# Mutating a nanobody against the dystrophin-1 CH domain

A tryptophan, with a broad ring for packing and an NH for hydrogen bonding, sits in a helix near the start of our target, the calponin-homology (CH) domain of Caenorhabditis elegans dystrophin-1.

Target sequence: EKLSEAIKQWCIEVMKSYEEIDVYDFTSSFRDGHAFNYLIHSYDRKLINLTKTAEMSAIDRIENAFAVAEKTWNVPRLLNPKDLHSDQLDSHSVLCYLMSLYLAMI

Starting nanobody (VHH): QVQLAESGGGLVQPGGSLRLSCSASGGGFFFFYMGWYRQAPGKQRELVASIAPFLGGTTNYADSVKGRFTISRDNVEKRVYLEMNNLKPEDTAVYYCNAKNKRDEYWGQGTQVTVSS

All structures and outcomes here are computed predictions, and none has been checked by experiment. Residues are numbered sequentially along each chain, not by an antibody scheme. Each candidate mutates the binding loops (CDRs) of the reference, the best design so far, and is compared with it.

## Candidate 1: Gly27Gln

Gly27 lies in CDR1. The starting nanobody has no reliable placement on the target, so its contacts are unknown.

The calculation favors Gln27, and this candidate becomes the reference. The glutamine hydrogen-bonds to the backbone of target His41 and Arg45 and rests against Tyr43 and Arg45. Its amide probably supplies an anchor that glycine cannot.

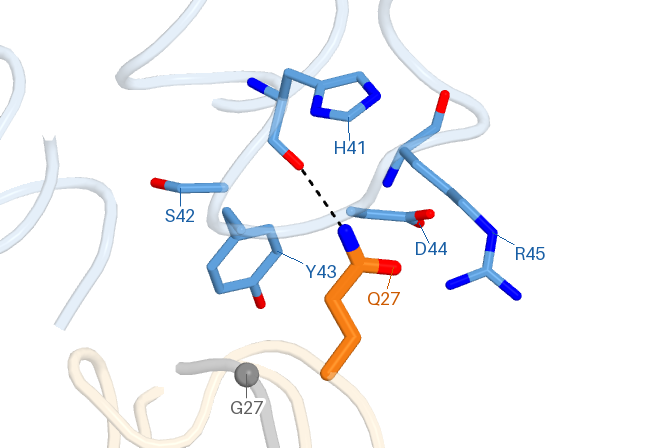
Gly27Gln beside target His41, Tyr43 and Arg45, with the old residue gray, the new one orange and the target's residues blue. Each close-up shows one of several predicted models, with close polar atoms joined by dashes; the discussion ignores those that don't recur across predictions.

## Candidate 2: Phe54Tyr

In CDR2, Phe54 lies against Gln9, Trp10 and Glu13 on a target helix.

With a hydroxyl added, the modelled interaction gets stronger, and Tyr54 is kept. It only grazes target Ala6, but binder Phe30 and Phe31 now reach target Val14, and binder Asn101 hydrogen-bonds to the backbone of target Met105. The benefit may come from the loops settling differently.

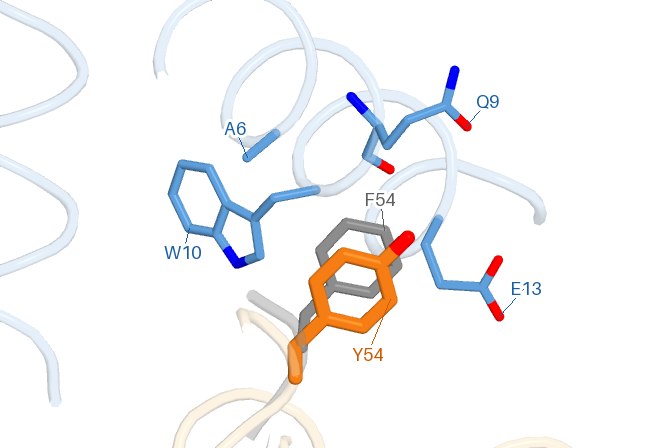
Phe54Tyr with target Ala6, Gln9, Trp10 and Glu13.

## Candidate 3: Lys102Arg + Glu105Asn

Both positions are in CDR3. Lys102 hydrogen-bonds to the backbone of target Leu103, and meets target Ile106 through packing and a backbone-to-backbone hydrogen bond. Glu105 has no lasting target contact.

The pair is predicted to diminish binding and is dropped. Arg102 holds Ile106 but loses Leu103, while Asn105 finds no steady partner. Binder Phe31 shifts from target Val14 to Ile106, and binder Asn101 loses its bond to target Met105. Arginine may fit less neatly, though the two mutations cannot be separated.

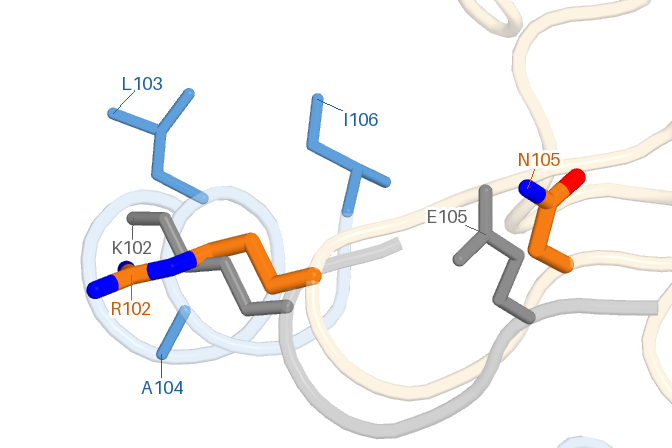
Lys102Arg + Glu105Asn with target Leu103, Ala104 and Ile106.

## Candidate 4: Leu55Pro + Gly56Leu

In CDR2, Leu55 just brushes target Ala6, and Gly56 makes no persistent contact.

Together the mutations are predicted to boost binding, and both enter the reference. Pro55 sits against target Ala6, Trp10 and Tyr102, and Leu56 also meets Tyr102, although binder Phe30 loses target Glu13. Better coverage of this largely nonpolar patch is a plausible reason for the joint gain.

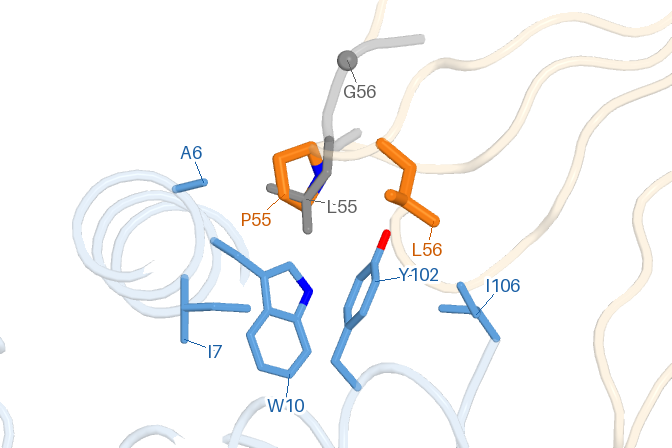
Leu55Pro + Gly56Leu with target Ala6, Trp10 and Tyr102.

## Candidate 5: Pro55Leu

Pro55, which touches target Ala6, Trp10 and Tyr102, reverts to leucine while binder Leu56 stays.

The calculation strongly disfavors this, so proline remains. The nanobody can no longer be placed with confidence. Proline appears important, at least beside Leu56, perhaps because its ring restrains the loop.

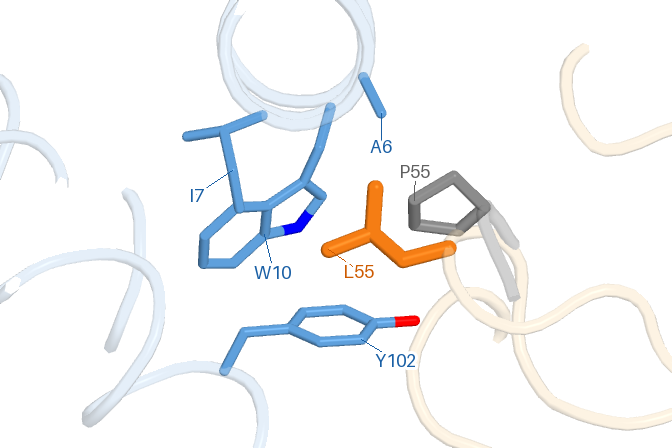
Pro55Leu with target Ala6, Trp10 and Tyr102.

## Candidate 6: Phe31Tyr

Phe31 of CDR1 nestles among target Trp10, Val14, Ser42, Tyr43 and Met105.

Tyrosine is favored by the calculation and carried forward. It hydrogen-bonds to target Trp10 and Ser42, and its packing exchanges Val14 for Tyr102 and Ile106. Binder Phe30 gains target Trp10 and Glu13, while binder Gln27, Tyr54 and Asp104 lose contacts with target Ser42, Trp10 and Tyr43, respectively. The hydroxyl probably satisfies polar groups within an otherwise greasy pocket.

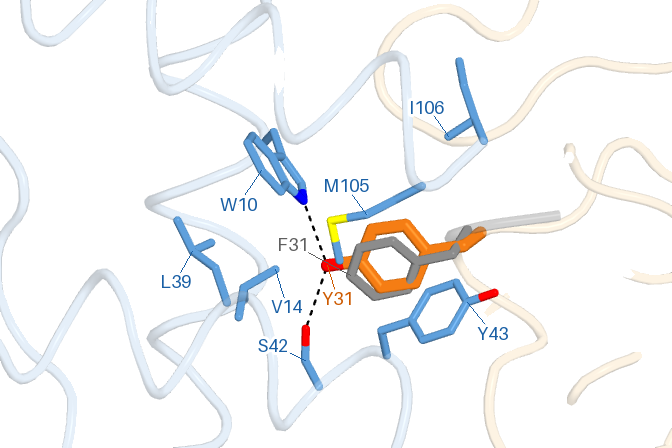
Phe31Tyr with target Trp10, Ser42, Tyr43 and Met105.

## Candidate 7: Pro55Asn

Pro55, now touching target Ala6, Gln9, Trp10 and Tyr102, is replaced by a small polar residue.

The modelled interaction gets much weaker, and the reference stands. Asn55 merely skims target Gln9, and new contacts elsewhere apparently fail to compensate. Since leucine also fares badly, proline's shape seems to matter beyond its nonpolar character.

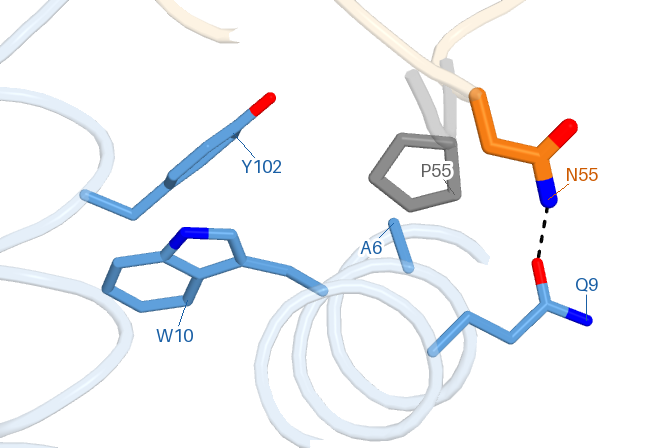
Pro55Asn with target Ala6, Gln9, Trp10 and Tyr102.

## Candidate 8: Tyr31Phe + Leu56Pro

Tyr31 hydrogen-bonds to target Trp10 and Ser42 within its pocket, and Leu56 leans on target Tyr102.

A large loss of binding is predicted, and neither mutation is kept. Phe31 still contacts target Trp10, Tyr43 and Met105 but lacks the hydrogen bonds, and Pro56 has no stable contact. This fits a role for the hydroxyl, though a second consecutive proline could also distort CDR2.

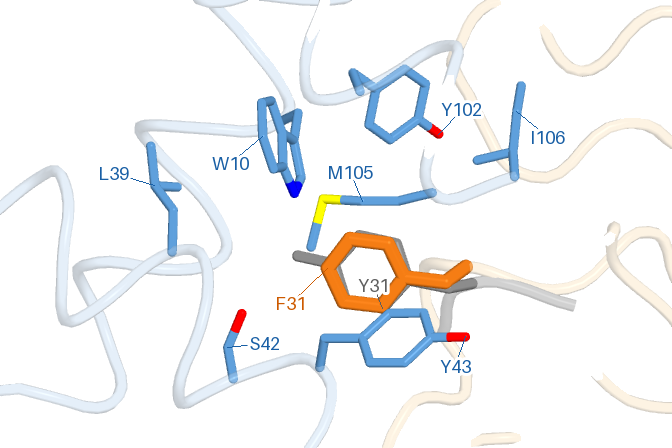
Tyr31Phe with target Trp10, Ser42, Tyr43 and Met105.

## Candidate 9: Tyr54His

In the current reference, Tyr54 lies along target Gln9 and Glu13, and its backbone hydrogen-bonds to target Tyr102.

Histidine is disfavored by the calculation and set aside. The backbone bond survives but the packing disappears, suggesting that the smaller ring covers the helix less well.

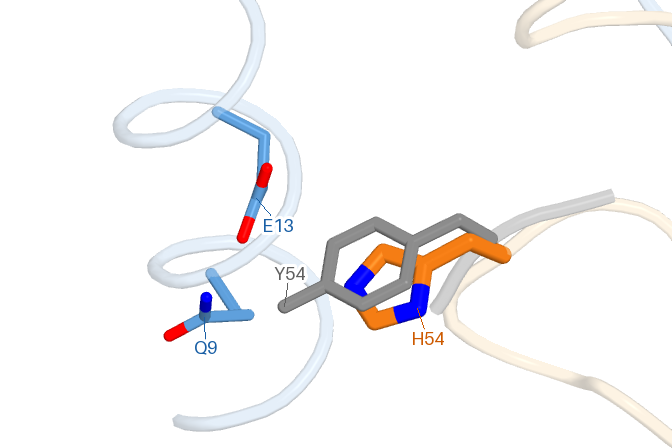
Tyr54His with target Gln9 and Glu13.

## Candidate 10: Tyr33Phe

Tyr33 of CDR1 rests on target Ile106.

Predicted binding is essentially unchanged, and the reference keeps tyrosine. Phe33 makes the same contact, so the hydroxyl seems dispensable here, unlike the one at binder position 31.

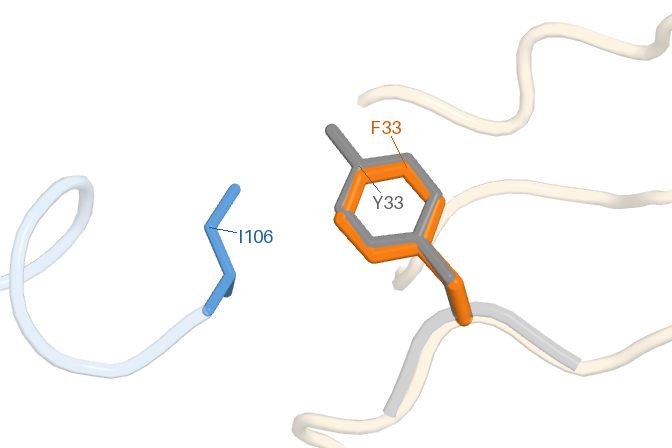
Tyr33Phe with target Ile106.

## Candidate 11: Leu56Trp

Leu56, in contact with target Tyr102, becomes a bulky aromatic residue.

The modelled interaction weakens, so leucine stays. Trp56 lies against target Leu3 and Ala6 instead, and binder Tyr54 picks up target Trp10. The indole may be too large for the spot beside Tyr102, and its new contacts seem a poor exchange.

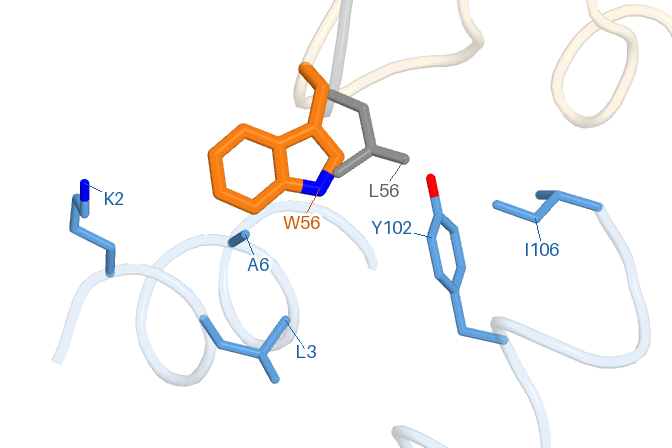
Leu56Trp with target Leu3, Ala6 and Tyr102.

## Candidate 12: Asn101Val

In CDR3, Asn101 hydrogen-bonds to target Tyr43 and touches Ile106.

Valine is predicted to diminish binding sharply and is discarded. It packs against Tyr43 without the hydrogen bond. Binder Lys102 gains a bond to the backbone of target Ala104, but binder Tyr31, Tyr54 and Leu56 lose packing with target Ser42, Gln9 and Tyr102, respectively. The asparagine's amide may therefore help seat all three loops.

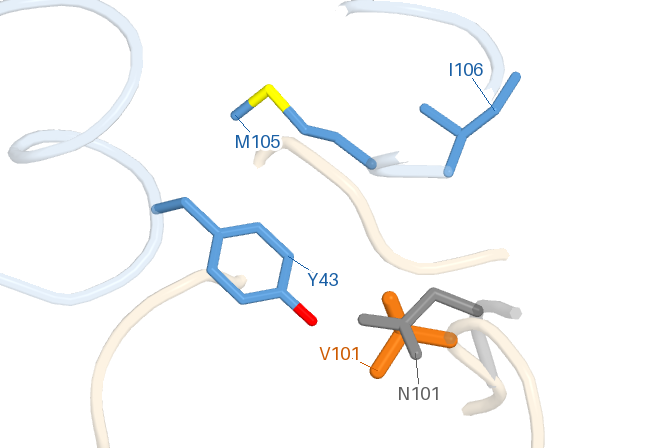
Asn101Val with target Tyr43, Met105 and Ile106.

## Candidate 13: Tyr54Met

A flexible chain replaces the Tyr54 ring that spans target Gln9 and Glu13.

This candidate is heavily disfavored by the calculation and is not retained. Met54 keeps target Glu13 and the backbone bond to Tyr102 but loses Gln9, while binder Phe30 leaves target Trp10. A rigid, flat ring may suit this surface better.

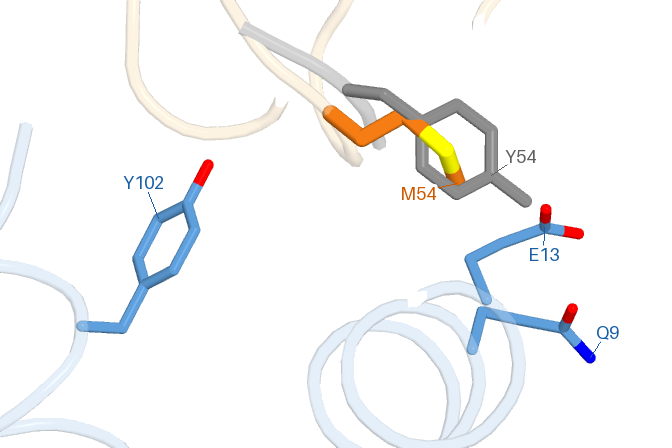
Tyr54Met with target Gln9, Glu13 and Tyr102.

## Candidate 14: Lys102Trp

Lys102, which engages target Ile106 and the backbone of Leu103, is now mutated alone.

The calculation disfavors tryptophan, leaving lysine in place. Trp102 retains the backbone bond to Ile106, hydrogen-bonds to target Tyr43 and touches Trp73 and Met105. It gives up the Ile106 packing and, like arginine, the Leu103 bond, which may be what makes lysine useful.

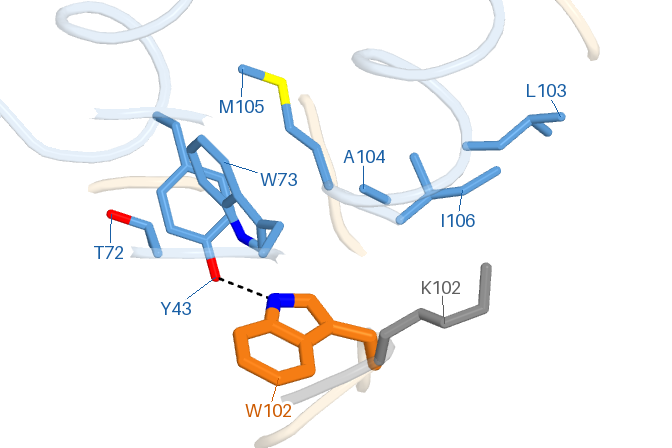
Lys102Trp with target Tyr43, Trp73, Leu103, Met105 and Ile106.

## Candidate 15: Tyr54Leu

Here a branched aliphatic residue replaces Tyr54, the neighbor of target Gln9 and Glu13.

Predicted binding falls steeply, and the reference is unchanged. Leu54 keeps only the backbone bond to target Tyr102. Binder Leu56 loses that same tyrosine, while binder Gln27 gains target Ser42. Hydrophobicity alone appears insufficient at this position.

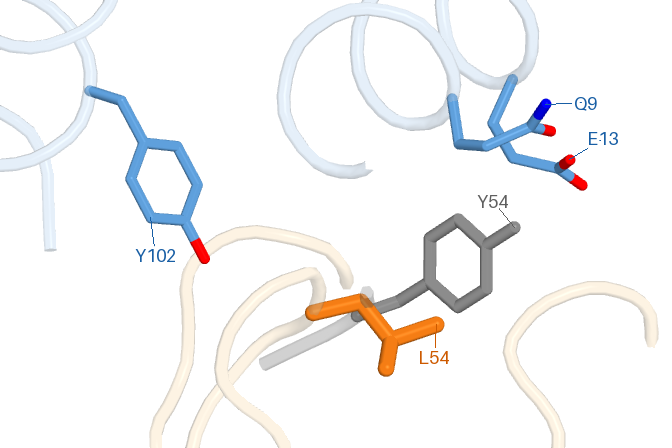
Tyr54Leu with target Gln9, Glu13 and Tyr102.

## Candidate 16: Tyr54Asn

A short amide takes the place of the Tyr54 ring alongside target Gln9 and Glu13.

The modelled interaction becomes far weaker, so tyrosine stays. Again only the backbone bond to target Tyr102 persists, and binder Tyr31 loses its packing against that residue. Polarity does not seem to substitute for the ring either. Of these four replacements for tyrosine, aromatic histidine costs least.

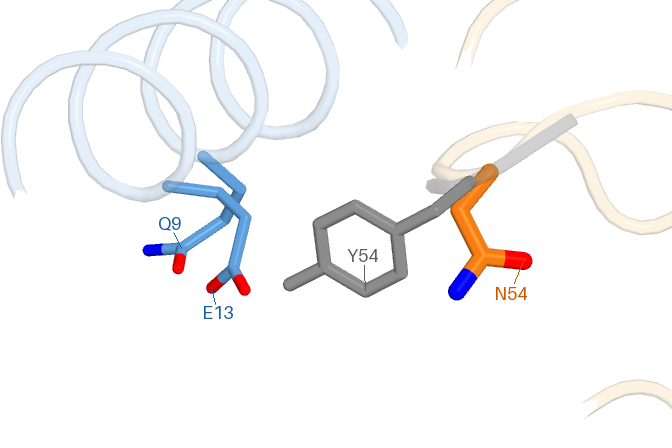
Tyr54Asn with target Gln9 and Glu13.

## The resulting design

The best design is candidate 6, which carries Gly27Gln + Phe31Tyr + Phe54Tyr + Leu55Pro + Gly56Leu. The calculation favors it greatly over the start, although confidence in its interface is only moderate.

Final sequence: QVQLAESGGGLVQPGGSLRLSCSASGQGFFYFYMGWYRQAPGKQRELVASIAPYPLGTTNYADSVKGRFTISRDNVEKRVYLEMNNLKPEDTAVYYCNAKNKRDEYWGQGTQVTVSS

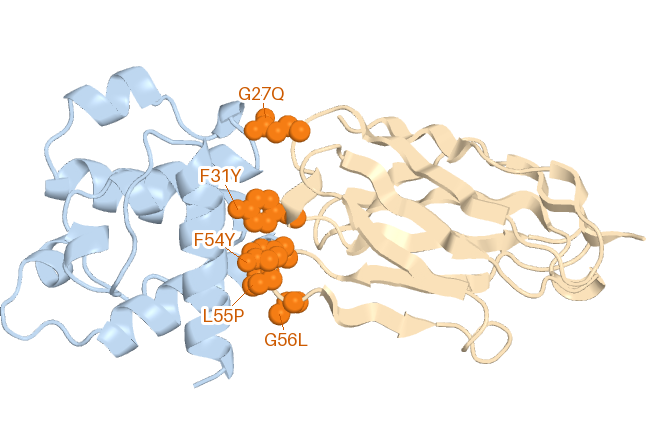
The final complex, with the target pale blue, the binder pale orange and side chains that differ from the start as orange spheres.

## What this target wants from a binder

In CDR1, the predictions favor tyrosine at position 31, combining ring packing with hydrogen bonds to target Trp10 and Ser42. They also favor glutamine at 27, reaching the target backbone at His41 and Arg45. Position 33 accepts tyrosine or phenylalanine against target Ile106.

In CDR2, they favor tyrosine at 54 along target Gln9 and Glu13, proline at 55 against target Trp10, and a medium-sized leucine at 56 beside target Tyr102. In CDR3, they favor retaining the hydrogen bonds from Asn101 to target Tyr43 and from Lys102 to the backbone of target Leu103.

The predictions argue against nonaromatic residues at binder position 54, leucine or asparagine at 55, and losing the hydroxyl at 31 or the amide at 101. They also disfavor tryptophan at 56 or 102, where extra bulk finds new contacts at the expense of existing ones.